Side-chain changes in a nanobody against an acyl-CoA thioesterase

The target is an acyl-CoA thioesterase from Campylobacterota: MKIYKYQFKVQSGDIDFNGHVNNVTYLEWMIDAATKHSASVGYGYEKCLELGGTWVAKSHAIEYKKPAFENDKLQMKTWIKDIGKLMSTRRYELTRPSDGALICEGKTEWVFVDSKKMRPMKIPQEIIEGFENY

The starting nanobody is: QVQLQESGGGLVQAGGSLRLSCAASGSISRIRIMGWYRQAPGKQRELLASITRSGVAEYADSVKDRFTISRDNAKNTVYLQINSLKPEDTAVYYCNSLDYGLFGAEESYWGQGTQVTVSS

Structure prediction before any mutation:
Amino acid sequence: MKIYKYQFKVQSGDIDFNGHVNNVTYLEWMIDAATKHSASVGYGYEKCLELGGTWVAKSHAIEYKKPAFENDKLQMKTWIKDIGKLMSTRRYELTRPSDGALICEGKTEWVFVDSKKMRPMKIPQEIIEGFENY
Amino acid sequence: QVQLQESGGGLVQAGGSLRLSCAASGSISRIRIMGWYRQAPGKQRELLASITRSGVAEYADSVKDRFTISRDNAKNTVYLQINSLKPEDTAVYYCNSLDYGLFGAEESYWGQGTQVTVSS
């Protein structure tokens, strides 16, 4: 339930032909946020592999509210909404602190899978506790 | 595929500094996060720092006051400035990338490592 957050600046490489942030870039930022949050609680990619599993995205949903532009400073917030036996629902909010704008909202359904068989497996309890205690 | 090549390691006296570099080549357009790890003899590999394409850096508490990660996206290169080195910083330093994989999975690539040895 604890919110993981950080700020970053929109780079020139994030801008599409139209002069605003490319829609695919928002997905990249969401996935980066999930990666950083997981690592921050001690259960990043490598640790999950040591436990026999890896996270795979089942679905992403993104709602684009307002455009972002080069050099905008943005704040990412992400948190786990629900965590079950095999899956977690992650939420994201991207805002621009300078004017308080809500830039986009996102959601990912993550499935924990056996890294060798690539079939769903039970999320190790220590991972669940890692996110709950942070 | 992504190939990672580290450089900049070597022998240095305590209190000294080194700048490690890691150049990426191959299928580099998919690289999301680059990072630095180290592994001392008999120890587990330790994450030191990571940096996203957007320049968001994270550091292990043990090194955050002495190490600085940076990234040049135009050169597909990540750097680690390691200052105020101590003998306990002696290790092989590895570059890592975490890329977009197929079907929503991530892919991880590793360099061969560069030795840093700190003499007292």

The site on the target combines helix and strand. A helical stretch presents acidic E28 and D32, basic K36, and W29, I31 and T35, while Y45 and E46 lie on another helical segment. Strands contribute Y4, Y6, F8 and A57. The nanobody meets this surface mainly through its three CDR loops. Residues are numbered sequentially along each chain, not by an antibody scheme.

All structures and effects on binding here are predicted, and however plausible, none has been measured. Each mutant is made from the working design, the best one so far, and compared with it.

Mutant 1. R32F changes CDR1, where the binder's arginine lies against target I31, forms a salt bridge with D32 and hydrogen-bonds to T35. The change is expected to reduce affinity sharply. The complex can no longer be modelled with confidence, so there are no new contacts to read. A phenyl ring could cover I31, but it has no charge or donor group for the polar partners, which is probably the cost.

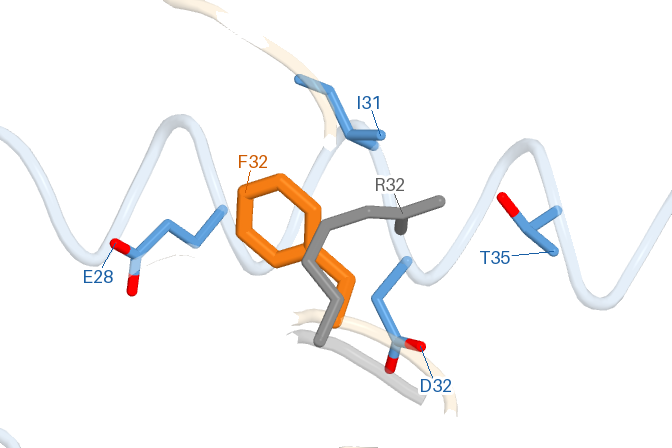
Binder change R32F near target E28, I31, D32 and T35, with the old side chain in gray, the new one in orange and target residues in blue. The close-ups each come from a single predicted structure, whose polar contacts are dashed; the text follows the consensus of the predictions, so the two can differ.

Mutant 2. R32E reverses the charge of the same arginine, the partner of target I31, D32 and T35. The predicted loss is large, and no reliable binding arrangement emerges. A carboxylate here would face target D32 with E28 nearby, so repulsion is a likely contributor.

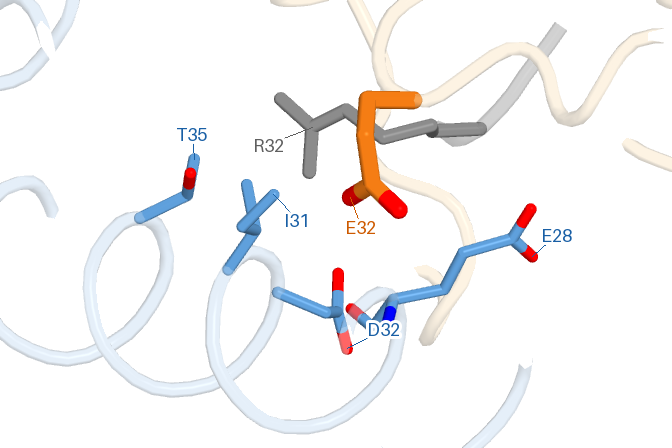
R32E shown with target E28, I31, D32 and T35.

Mutant 3. L98F/Y100F/E107T alters CDR3. Binder L98 rests on target Y45, Y100 lies against E28 and I31, and E107 only grazes Y45. The modelled interface deteriorates badly, leaving the nanobody's placement uncertain. Extra bulk at 98 or the missing hydroxyl at 100 could matter, but the three changes cannot be judged separately.

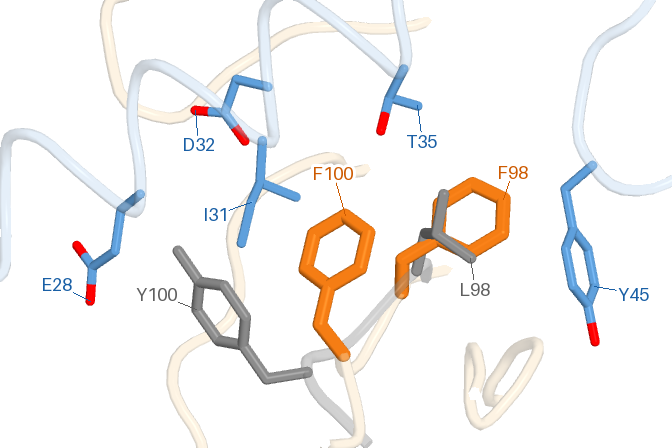
Y100F and L98F shown with target E28, I31, D32, T35 and Y45.

Mutant 4. R53Y replaces a CDR2 arginine that forms a salt bridge with target E28. This mutant is expected to be a stronger binder and becomes the working design. The tyrosine settles against target Q11. Meanwhile binder R30, in CDR1, gains salt bridges with target D14 and E28 and a hydrogen bond to the backbone of G13. E28 thus keeps a positive partner, and the benefit may come as much from this rearrangement as from the ring itself.

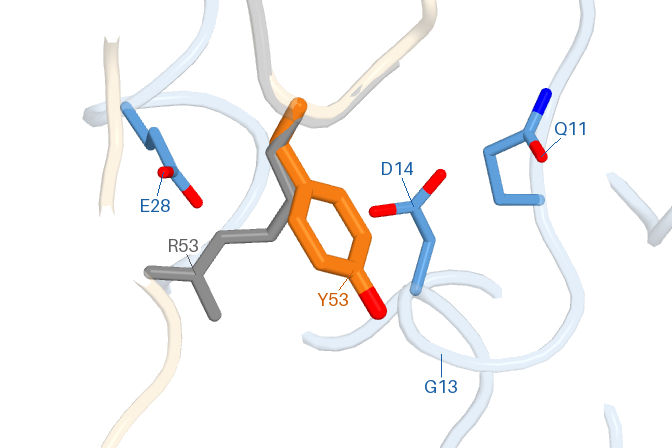
R53Y shown with target Q11, G13, D14 and E28.

Mutant 5. T52E/G104Y/E107M spans CDR2 and CDR3. Binder T52 touches target D32 and K36, G104 makes a backbone-to-backbone hydrogen bond with A57, and E107 is marginal at Y45. The modelled interaction gets much weaker, with no trustworthy structure to inspect. Glutamate beside target D32 may be repelled, and tyrosine may disturb the loop at A57, but neither effect is isolated.

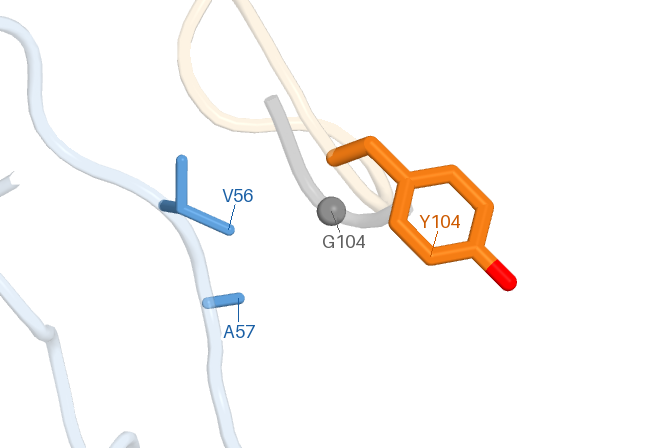
G104Y shown with target V56 and A57.

Mutant 6. G104D alone puts a short acidic side chain on the CDR3 residue whose backbone bonds to target A57. The result is a large predicted loss, and the model finds no dependable way to dock the nanobody. Glycine allows backbone shapes that other residues resist, so the loop, with its present neighbours, may be unable to accommodate aspartate.

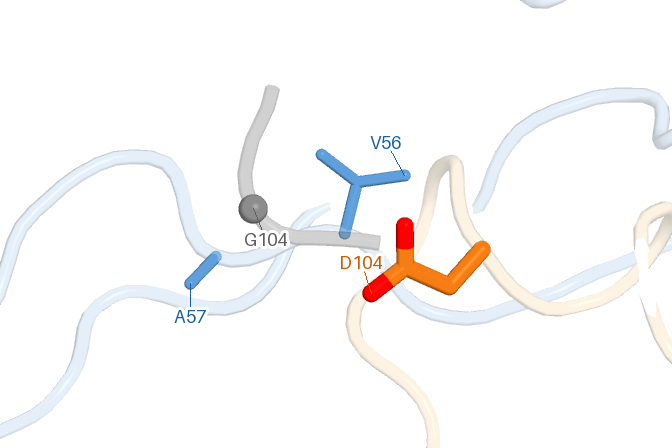
G104D laid onto the earlier design's pose, with target V56 and A57.

Mutant 7. R30H changes the CDR1 arginine that bridges target D14 and E28 and bonds to the G13 backbone. The modelled interface deteriorates. Histidine touches and hydrogen-bonds to E28, but the links to G13 and D14 are gone. Binder T52 also loses contact with target K36, and binder Y53 with target Q11. A shorter, mostly neutral side chain seems unable to serve both acids.

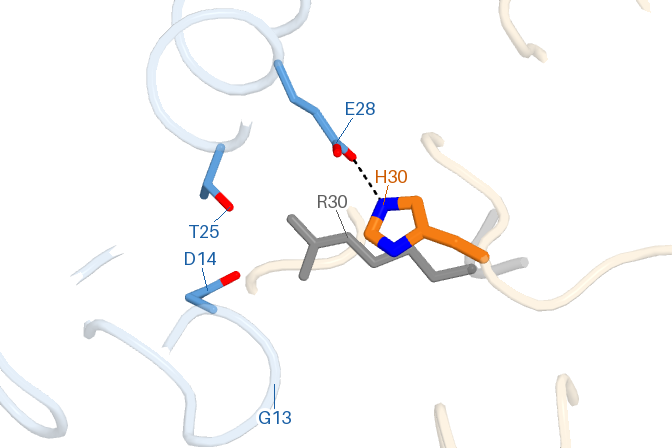
R30H shown with target G13, D14, T25 and E28.

Mutant 8. R30N tries an amide in place of the same arginine, with its links to target G13, D14 and E28. A much weaker binder is expected, and its position on the target is unresolved. Asparagine can donate hydrogen bonds but is short and uncharged. Together with histidine, it suggests that this position needs reach and positive charge.

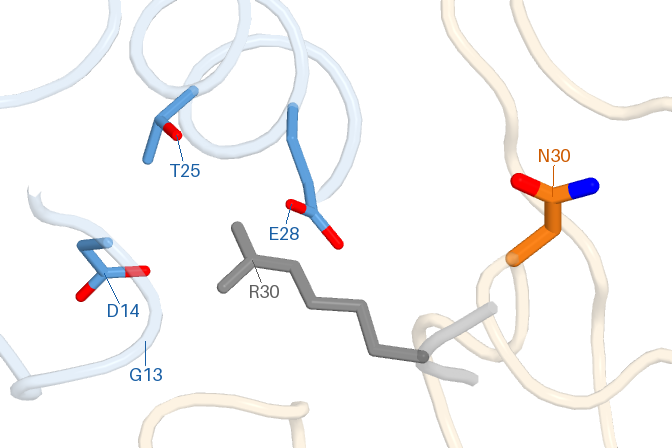
R30N laid onto the earlier design's pose, with target G13, D14, T25 and E28.

Mutant 9. R32K keeps the charge of a binder residue that now lies against target E28 and I31, pairs with D32 and bonds to T35. Even so, the change is expected to reduce affinity greatly, and no convincing complex forms in the model. Charge alone is evidently insufficient. Arginine's flat guanidinium group can engage several partners at once, which plausibly explains why phenylalanine, glutamate and lysine all fall short.

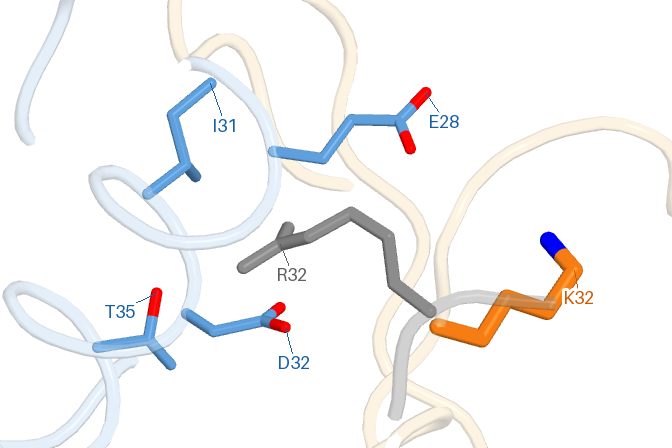
R32K shown with target E28, I31, D32 and T35.

Mutant 10. R32Y/Y100A/E106Y changes CDR1 and CDR3 together. Binder R32 contacts target E28, I31, D32 and T35, Y100 covers E28 and I31, and E106 bonds to T35 and touches Y45. The modelled interaction becomes far weaker, and its geometry is too uncertain to interpret. Losing R32 could be enough, given the single changes there, so little can be inferred about the other two positions.

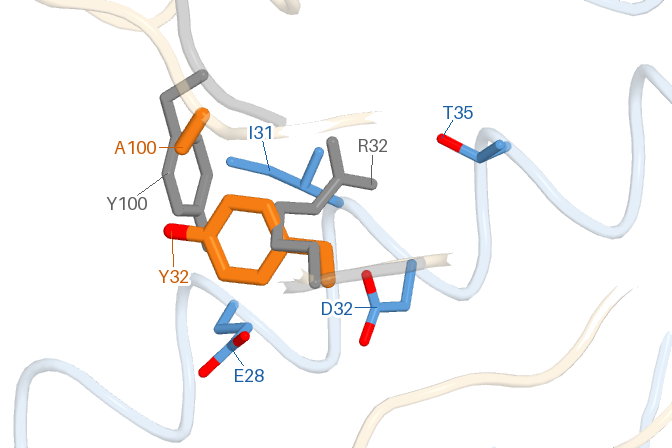
R32Y and Y100A laid onto the earlier design's pose, with target E28, I31, D32 and T35.

Mutant 11. E58D shortens a CDR2 acid that hydrogen-bonds to target Y4 and both lies along and forms a salt bridge with K36. The change is expected to enhance affinity, and it joins R53Y in the working design. Aspartate retains the K36 salt bridge but gives up the other contacts, and binder T52 no longer touches target D32. The contacts do not explain the gain, although a less flexible side chain may be cheaper to hold in place.

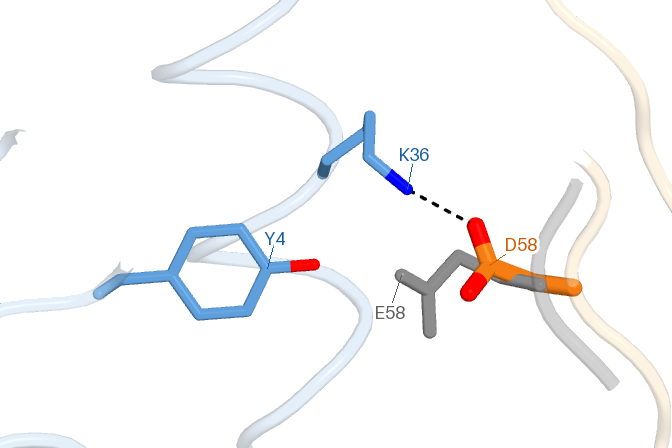
E58D shown with target Y4 and K36.

Mutant 12. R32S/Y100W/F103I again involves CDR1 and CDR3. Binder R32 engages target E28, I31, D32 and T35, Y100 rests on E28 and I31, and F103 just brushes V56 and A57. A large loss is predicted, without a credible bound structure. Serine cannot reproduce the arginine's salt bridge, a likely cause that obscures any effect of the two CDR3 changes.

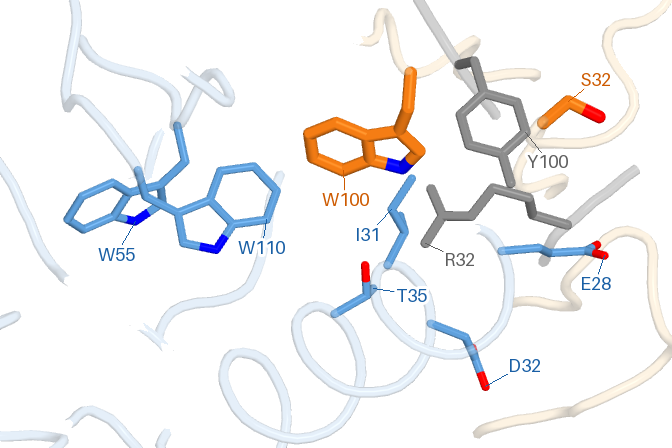
Y100W and R32S shown with target E28, I31, D32, T35, W55 and W110.

Mutant 13. S54N/G104D/E106P combines one CDR2 change with two in CDR3. Binder S54 now touches target F8, G104 bonds to the A57 backbone, and E106 bonds to T35 and lies against Y45. The modelled interface improves, and all three changes enter the working design. N54 nestles among target F8, Q11 and W29, hydrogen-bonding to D14, W29 and the K9 backbone. D104 meets target I31 and W110 and bonds to H60, P106 keeps the Y45 contact, and the backbone bond to A57 now comes from binder F103. Binder R32 trades its T35 bond for a salt bridge with target E28, while Y100 bonds to the side chain and backbone of target D32. Since G104D alone was strongly disfavored in mutant 6, its effect appears to depend on context. Proline may reshape the loop to suit it, but no single change can be credited.

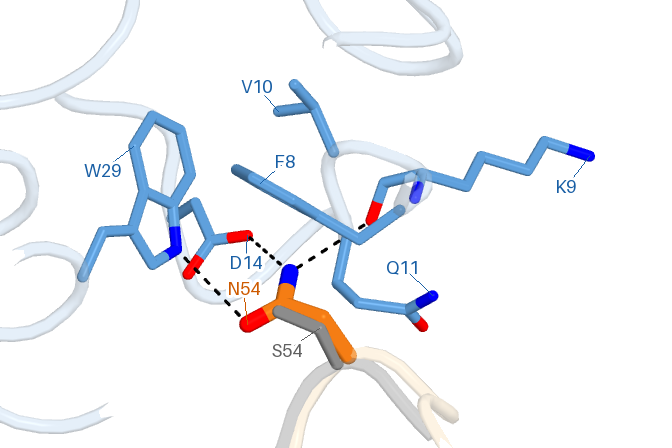
S54N shown with target F8, K9, V10, Q11, D14 and W29.

Mutant 14. S108R lengthens a small CDR3 residue that rests against target Y45. The modelled interaction gets weaker. The arginine touches Y45 and E46 and forms a salt bridge with E46, and binder L102 gains contacts with target L27 and H60. However, binder F103 loses its backbone bond to target A57, and D104 loses I31 and H60. The new salt bridge seems to shift the loop at the expense of more valuable contacts.

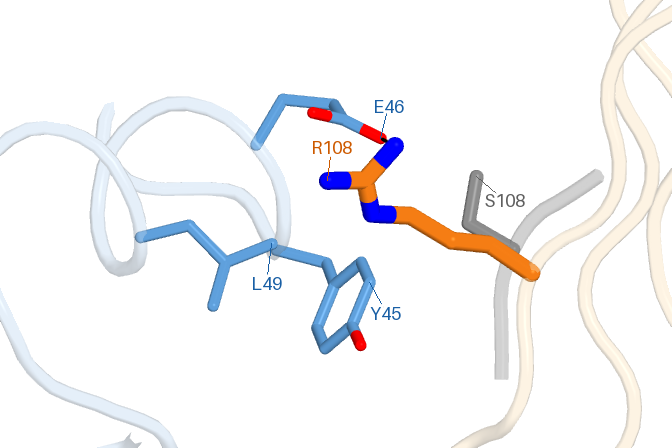
S108R shown with target Y45, E46 and L49.

Mutant 15. F103L removes the ring from the CDR3 residue whose backbone bonds to target A57. This mutant is expected to be a weaker binder. Leucine only skims target V56, and the A57 bond disappears. Binder Y100 gains contact with target T35 and L102 with L27, but Y100 loses its hydrogen bonds to D32 and N54 loses Q11. The ring may help position the loop, which would explain how a side-chain change breaks a backbone bond.

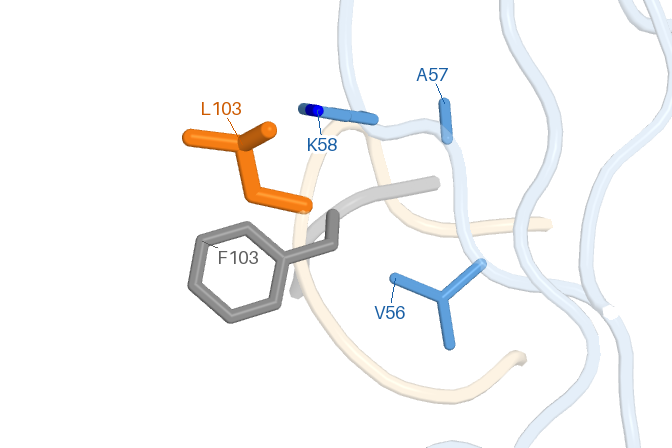
F103L shown with target V56, A57 and K58.

The best design overall is mutant 13, which carries R53Y/S54N/E58D/G104D/E106P. Its interface is modelled with confidence, and it is expected to be a much stronger binder than the starting nanobody.

Its sequence is: QVQLQESGGGLVQAGGSLRLSCAASGSISRIRIMGWYRQAPGKQRELLASITYNGVADYADSVKDRFTISRDNAKNTVYLQINSLKPEDTAVYYCNSLDYGLFDAPESYWGQGTQVTVSS

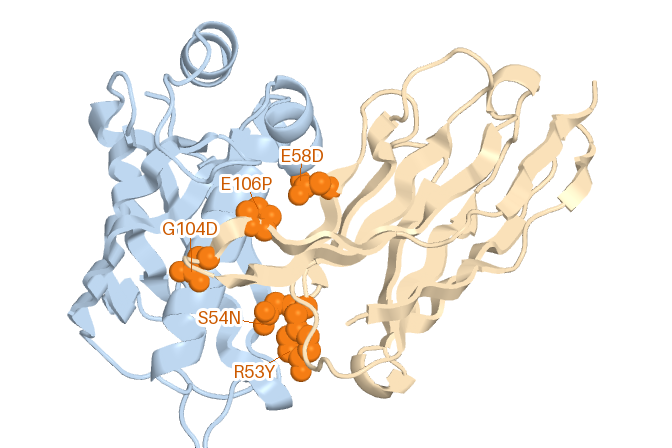
The whole final complex, with the target in pale blue, the binder in pale orange and side chains that differ from the start as orange spheres.

For this target, the predictions favor arginines at binder positions 30 and 32, facing the acidic patch of target D14, E28 and D32. In CDR2 they favor tyrosine at 53 against target Q11 and G13, and a short acid at 58 for target K36. Asparagine at 54, bonding to target K9, D14 and W29, is favored as part of a set with D104 and P106.

In CDR3, the favored arrangement has Y100 bonding to target D32, F103 pairing its backbone with target A57, and D104 reaching target H60. Binder L98, P106 and S108 rest against target Y45. The predictions argue against replacing either CDR1 arginine, even with lysine at 32, against leucine at 103 or arginine at 108, and against introducing aspartate at 104 on its own.